Side-chain recognition between a minibinder and a DUF1905 protein

The target, a DUF1905 domain-containing protein from Chitinophagaceae: MNKVVFTVTIEKFDAQGEKTGWTYFTIPAEKANRLKPGTKTSFRIKGYLDAVEIQAMAILPMGGGDFILPLKADLRKQLGKRKGDKLRVALEADDEPFRMNSDFLDCLADAPAAQATFEKMPGSHQRYYSKWIDAAKTEVTRTKRIAMAVSALEKGWDFGKMLRVQAGREQS

The starting design, a 71-residue minibinder: MKFSKKDKASAVITMSDFIFYAYALVGSGGKLKSYELMSSESFDEVEAEAKKYFDDDQIFYFFDFFDDDDE

Modelled complex:
Amino acid sequence: MNKVVFTVTIEKFDAQGEKTGWTYFTIPAEKANRLKPGTKTSFRIKGYLDAVEIQAMAILPMGGGDFILPLKADLRKQLGKRKGDKLRVALEADDEPFRMNSDFLDCLADAPAAQATFEKMPGSHQRYYSKWIDAAKTEVTRTKRIAMAVSALEKGWDFGKMLRVQAGREQS
Amino acid sequence: MKFSKKDKASAVITMSDFIFYAYALVGSGGKLKSYELMSSESFDEVEAEAKKYFDDDQIFYFFDFFDDDDE
């Protein structure tokens, strides 16, 4: 309906090399204004990157009206593309409200100590727990991530500690 | 010196090899520039540093790491 179609070049941050650099493309201000007129803050988009469908992906303002879309490793693998490659995008604003994972919220409600820790976090941090849980490809993994998050929150563990313990890099 | 609060950029918290980094993102001449604010094994410390310069709706989390559980 209101899809904005254009070609972009995939770019990579040069934050002292590949170890901390990440991949993105730029949505110029003119295109961004066609997606959601007059919006200078982050909003979510949906549509297609080449043949790959995307939904609920946040674009980040750079200042001055341009935005970027970061490209995670999984998405780059699906696209088969890297820095310097061209990408045809067909995008529209995704106005679906953000929703926390309901199973996660239910589990938090049954764990008062975890709930208390979670409620003290900034909203963007809270949303990241939910996004991380929802990014699981299987229900088994999604359920495991809920258990991990609730347990870590009950113990007062920082997100980094939770990940290191899960990866076998740190003792619980 | 490298970054000004009035630039109205985004902050991104990312991770590499279990080290978290906070970057301020600024567009300049049609190119994205980043300025490292902090790095730490502590996610909470990196997040707190970003909050000195950015509001909650300007801070984004982008981890380009692989979770083995979902293979």

The site spanned two regions of the target. One consisted of strands and loops bearing Phe13, Trp22, Leu60, Pro61 and Met62. The other was largely helical and presented His125, Tyr128, Phe159 and Leu163, with charged residues such as Asp158 and Arg169 nearby. The binder met them with four strands, a helix and the connecting loops. All structures here were computed, and every statement about binding is a prediction drawn from a modeled interface, not a measurement. Each round altered the template, meaning the best design up to that point, and was judged against it.

Round 1. D7N/Y61K/F65Y was expected to be a weaker binder than the starting design. The binder's Tyr61 had hydrogen-bonded to the target's Ser124 and rested against His125 and Tyr128, whereas lysine kept only the Tyr128 contact. Elsewhere, the binder's Phe43 lost its hold on the target's Asp158 and Phe159. The new Tyr65 did reach the target's Pro70 and Lys72, and Asn7 stayed peripheral. Replacing a broad ring with a flexible chain at position 61 was a plausible cost, though it was not tested alone.

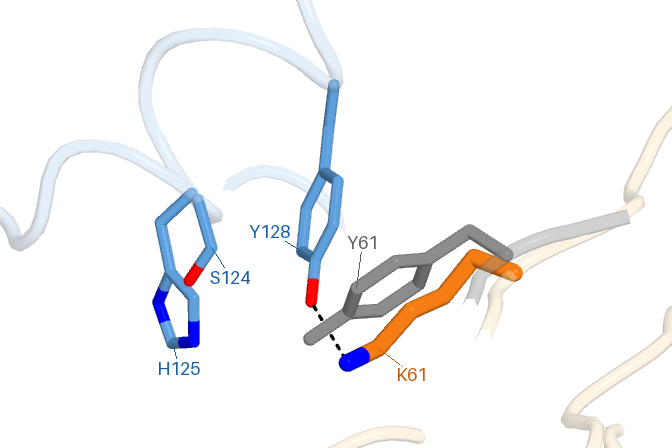
Y61K beside the target's Ser124, His125 and Tyr128, with the old side chain gray, the new one orange and target residues blue. Each close-up shows one of several predicted models, with close polar atoms joined by dashes; the text counts only contacts that most of the models share.

Round 2. F43Y/E47D/D69P also gave a predicted weaker binder. On the binder's helix, Phe43 had lain against the target's His125 and Phe159; tyrosine instead hydrogen-bonded to Asp158 and lay along Gly160 and Lys161. The binder's Glu47 had hydrogen-bonded to the target's His125, but the shorter aspartate lost that bond and sat near the like charge of Asp158. Pro69 removed only a glancing loop contact. The two helix substitutions may have given up aromatic packing while adding repulsion.

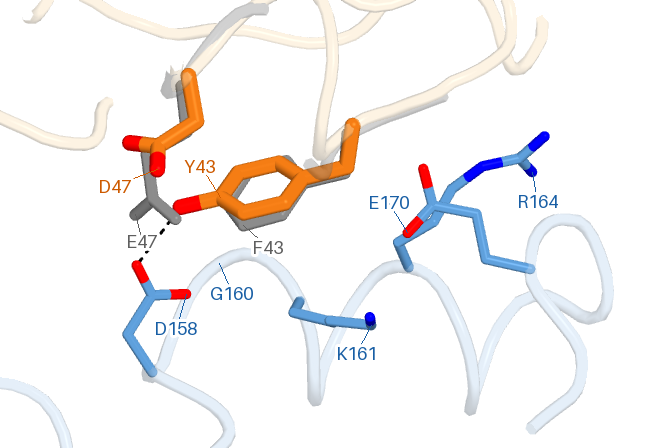
F43Y and E47D near the target's Asp158, Gly160 and Lys161, with the old binder laid onto the new pose.

Round 3. With A9V/F63L/D70K, weaker binding was expected, and the complex could not be modeled reliably. The binder's Ala9 and Asp70 had only brushed the target, while its Phe63 had packed against the target's Tyr128 and Phe159. Leucine is hydrophobic but lacks a flat face to offer such rings. That made F63L a reasonable suspect, without clearing the other two substitutions.

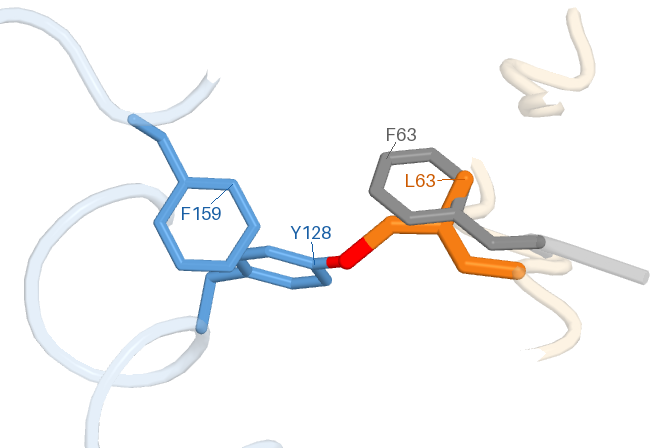
F63L with the target's Tyr128 and Phe159.

Round 4. The prediction for F18E/Y23G/F43Y was again a weaker binder. The binder's Phe18 had covered the target's Leu163, Arg164, Ala167 and Arg169, but glutamate merely grazed Arg164. Glycine, on the binder's second strand, gave up Tyr23's packing on the target's Ala15 and its hydrogen bond to Thr20. Tyr43 again favored the target's Asp158 over His125 and Phe159. The pose shifted, and a new salt bridge from the binder's Asp44 to the target's Lys161 apparently could not offset so much lost ring surface.

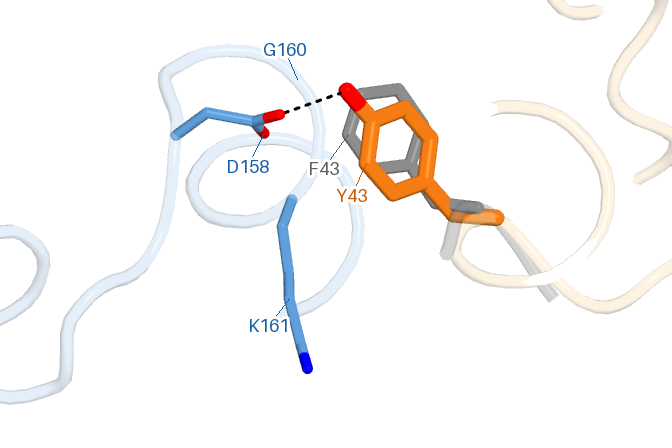
F43Y near the target's Asp158, Gly160 and Lys161, with the old binder laid onto the new pose.

Round 5. E71D was expected to bind about as well as the template, which was retained. Neither acid made a lasting contact with the target from this position at the binder's C terminus. Small packing contacts came and went elsewhere, but shortening an unengaged side chain while preserving its charge seemed to matter little.

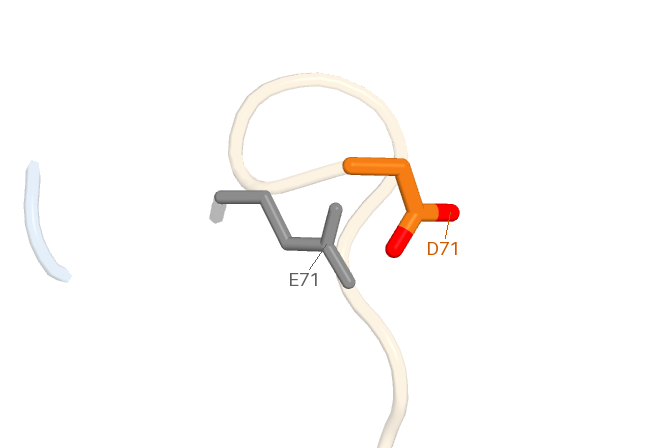
E71D, with no target residue close enough to be drawn.

Round 6. S42R/D44H/D56Y was predicted to be a far weaker binder, with no dependable placement on the target. The binder's Asp56 had formed hydrogen bonds with the target's Ser124 and a salt bridge with Arg127, a charge pairing that tyrosine could not supply. The binder's Asp44 and, more faintly, Ser42 had touched the target's Asp158. Putting arginine and histidine near that acid might look attractive, but any benefit was not evident in this combination.

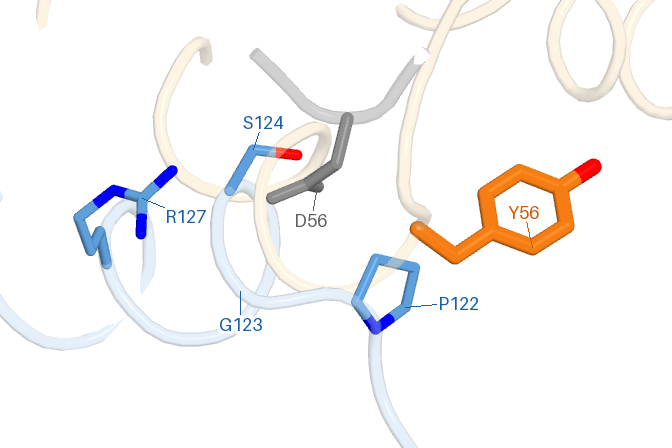
D56Y beside the target's Ser124 and Arg127, with the variant laid onto the template's pose.

Round 7. F43K, on its own, yielded an expected weaker binder whose position on the target was uncertain. Lysine might have paired with the target's Asp158, but it removed the ring that had packed on His125 and Phe159. Tyrosine had also left those partners in rounds 2 and 4, suggesting that this helix position suited a nonpolar ring better than a side chain with a polar tip.

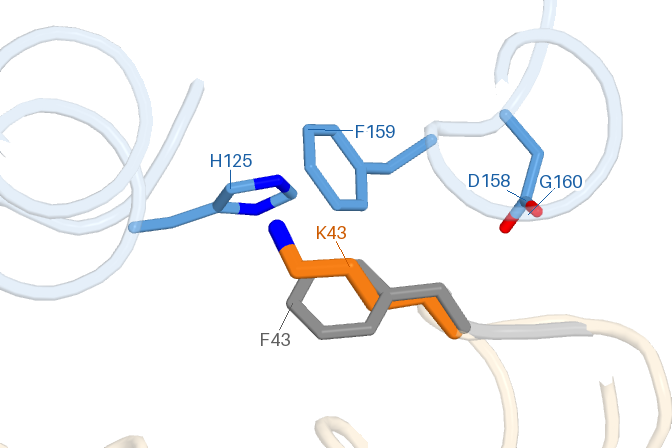
F43K among the target's His125, Asp158 and Phe159, with the variant laid onto the template's pose.

Round 8. K8L/L32N/E71D was expected to be a stronger binder and became the template. On the binder's third strand, Asn32 kept leucine's contacts with the target's Phe13, Tyr24 and Met62, lost Ile68, and added a hydrogen bond to Thr26. The binder's Ala9 and Leu25 also settled against the target's Met62. Leu8 made no persistent contact, and Asp71 only skimmed the target's Thr138. Since E71D alone had been neutral, the gain probably involved the other substitutions, perhaps because a leucine-sized amide could both pack and hydrogen-bond.

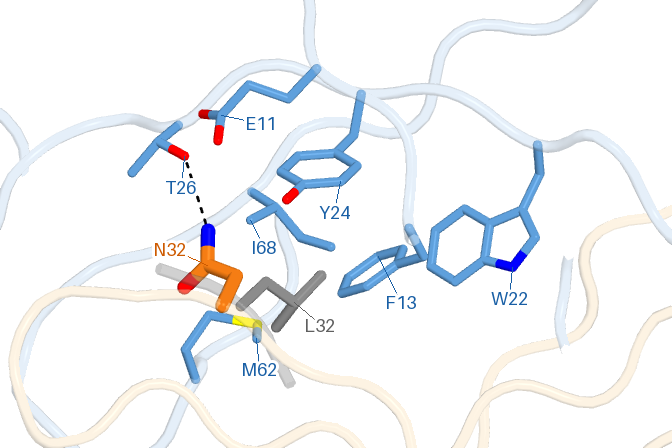
L32N among the target's Phe13, Tyr24, Thr26, Met62 and Ile68.

Round 9. G27K/S34I/F60E made a predicted stronger binder still, and all three substitutions were carried forward. The binder's Gly27 had shared a backbone hydrogen bond with the target's Met62; lysine instead lay along Met62 and Gly63 and formed a salt bridge with Asp66. Ile34 extended serine's contact with the target's Phe13 to Thr20 and Trp22, as suited a branched hydrophobic residue on a strand. The binder's Glu60 kept phenylalanine's packing on the target's Leu60 and gained a hydrogen bond to Ser42. The pose shifted, and the binder's Asp17 lost its salt bridge to the target's Arg169. Each substitution added an interaction, so none could be credited alone.

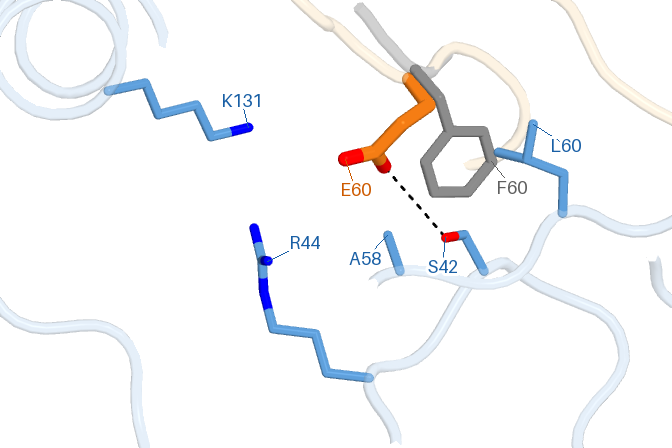
F60E near the target's Ser42, Ala58, Leu60 and Lys131.

Round 10. After I19L, a far weaker binder was expected, and no trustworthy complex emerged. The binder's Ile19 had made no sustained contact with the target, so the contacts did not explain the result. Isoleucine favors strands more than leucine does, and it may have helped position the binder's neighboring Phe18 and Phe20.

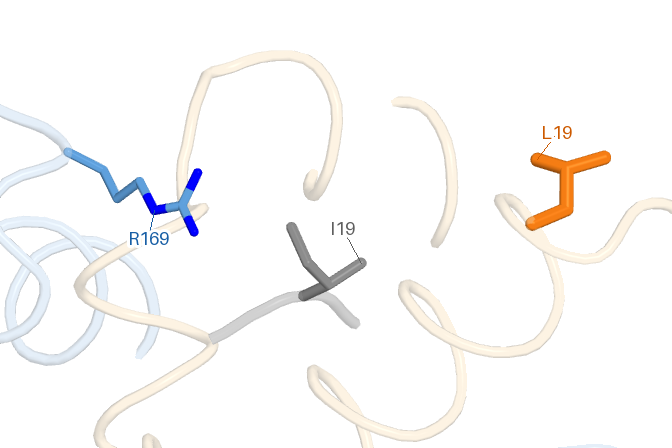
I19L near the target's Arg169, with the variant laid onto the template's pose.

Round 11. Y21P/F62M/F65Y was likewise modeled as a far weaker binder, without a well-defined pose. In the current template, the binder's Tyr21 lay against the target's Lys19, its Phe62 against Ala58 and Leu60, and its Phe65 against Trp22 and Pro70. Proline removed both a ring and a backbone hydrogen-bond donor from the second strand, while methionine replaced a rigid ring on the fourth. Either might have been disruptive, and the part played by Tyr65 remained unresolved.

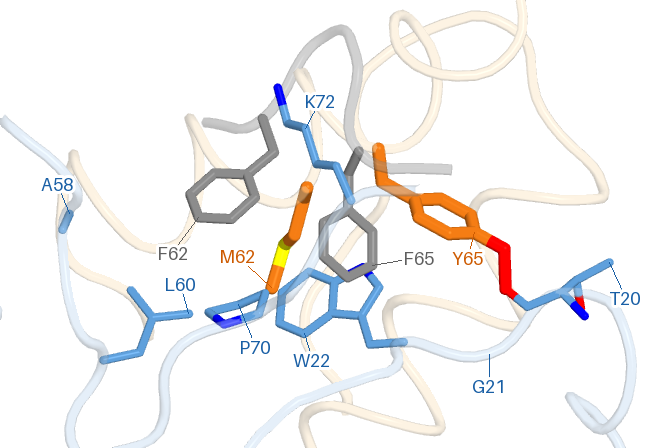
F65Y and F62M with the target's Trp22, Ala58, Leu60 and Pro70.

Round 12. For E41M/F65Q/F66L, the expectation was much weaker binding, and the binder could not be placed with confidence. Methionine lacked the charge with which the binder's Glu41 had paired with the target's Arg169. Glutamine and leucine replaced loop phenylalanines that had packed on the target, Phe65 on Trp22 and Pro70 and Phe66 on Lys19. The combined loss of charge pairing and ring packing offered a likely explanation.

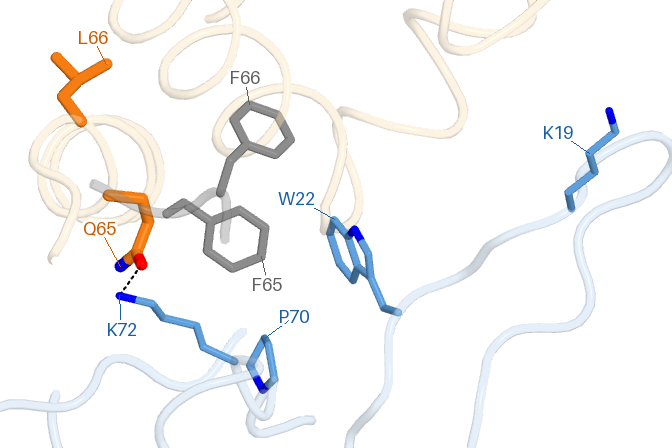
F65Q and F66L with the target's Lys19, Trp22 and Pro70.

Round 13. E36Q produced an expected stronger binder, which took over as the template. On the binder's third strand, Glu36 had no steady partner, and glutamine only lightly touched the target's Glu18 and Thr20. Removing a negative charge near Glu18 may have eased repulsion. Hydrophobic packing also increased elsewhere, as the binder's Phe18, Phe20 and Leu25 met the target's Leu163, Phe159 and Ile68, respectively.

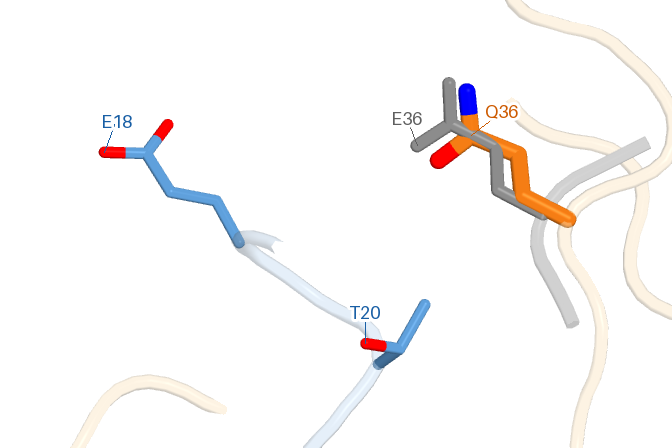
E36Q near the target's Glu18 and Thr20.

Round 14. Y21E/E47L/D57E was expected to be a far weaker binder, and its pose was unresolved. Glutamate offered the target's Lys19 an opposite charge but removed the binder ring that had rested on it. Leucine could not reproduce the hydrogen bond from the binder's Glu47 to the target's His125, and Glu57 lengthened a loop residue that had touched the target's Thr41. Positions 21 and 47 had each been changed in an earlier unfavorable combination, which suggested, but did not establish, their importance.

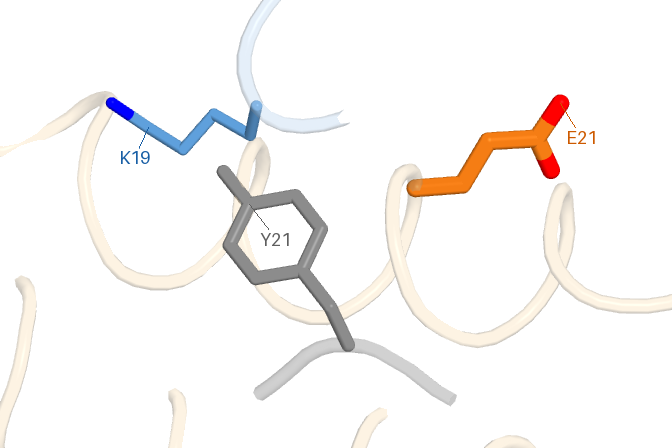
Y21E beside the target's Lys19, with the variant laid onto the template's pose.

Round 15. S10I led to a predicted far weaker binder. On the binder's first strand, Ser10 had packed on the target's Pro61 and hydrogen-bonded to its backbone. Isoleucine preserved the packing but not the bond, and the binder's Ser16, Phe18 and Phe20 lost contacts with the target's Lys19, Ala167 and Phe159, respectively. The small polar residue appeared to anchor the strand in a way that added bulk could not.

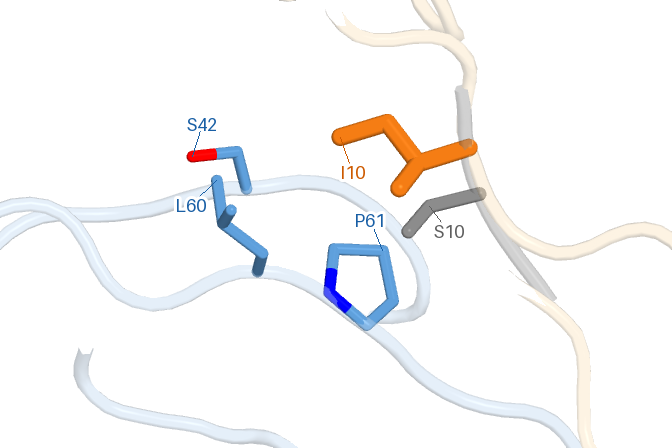
S10I near the target's Ser42, Leu60 and Pro61.

The best design was that of round 13, carrying K8L/G27K/L32N/S34I/E36Q/F60E/E71D. It had a confidently modeled interface and was expected to be a far stronger binder than the starting design.

Its sequence: MKFSKKDLASAVITMSDFIFYAYALVKSGGKNKIYQLMSSESFDEVEAEAKKYFDDDQIEYFFDFFDDDDD

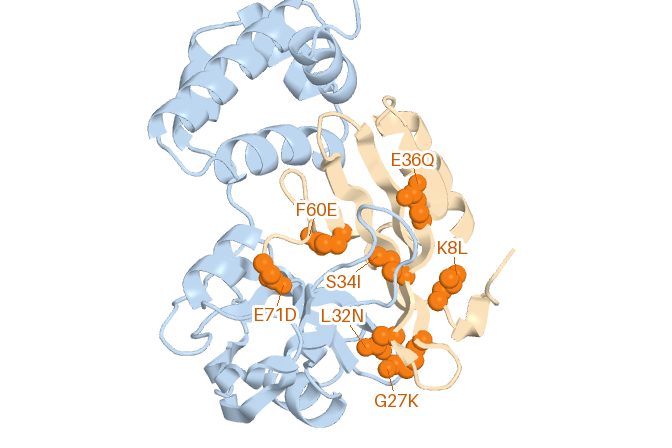
The whole final complex, with the target pale blue, the binder pale orange and side chains that differ from the start as orange spheres.

For this target, the predictions favored broad hydrophobic coverage supported by well-placed polar groups. In the best design, the binder's Val12, Leu25 and Ile34 covered the target's patch around Phe13, Trp22, Leu60 and Met62. Binder rings at 18, 20, 61 and 63 met the target's Leu163, Phe159, Tyr128 and Trp132, while those at 21, 23, 62 and 65 lay on its strands and loops. Among polar residues, the clearest preferences were serine at binder position 10, bonded to the target's Pro61 backbone, and a neutral amide at 36, near its Glu18. Evidence from combined substitutions also favored binder Lys27 facing target Asp66, Asn32 near Tyr24 and Thr26, Glu41 facing Arg169, Glu47 facing His125, and Glu60 reaching Ser42 and Lys131.

The predictions argued against a bulky nonpolar residue at binder position 10, lysine at 43, proline in the second strand and, in most cases, replacing interface rings with smaller or charged side chains. They also favored keeping the binder's Ile19, where even a conservative change with no direct target contact was expected to weaken binding greatly.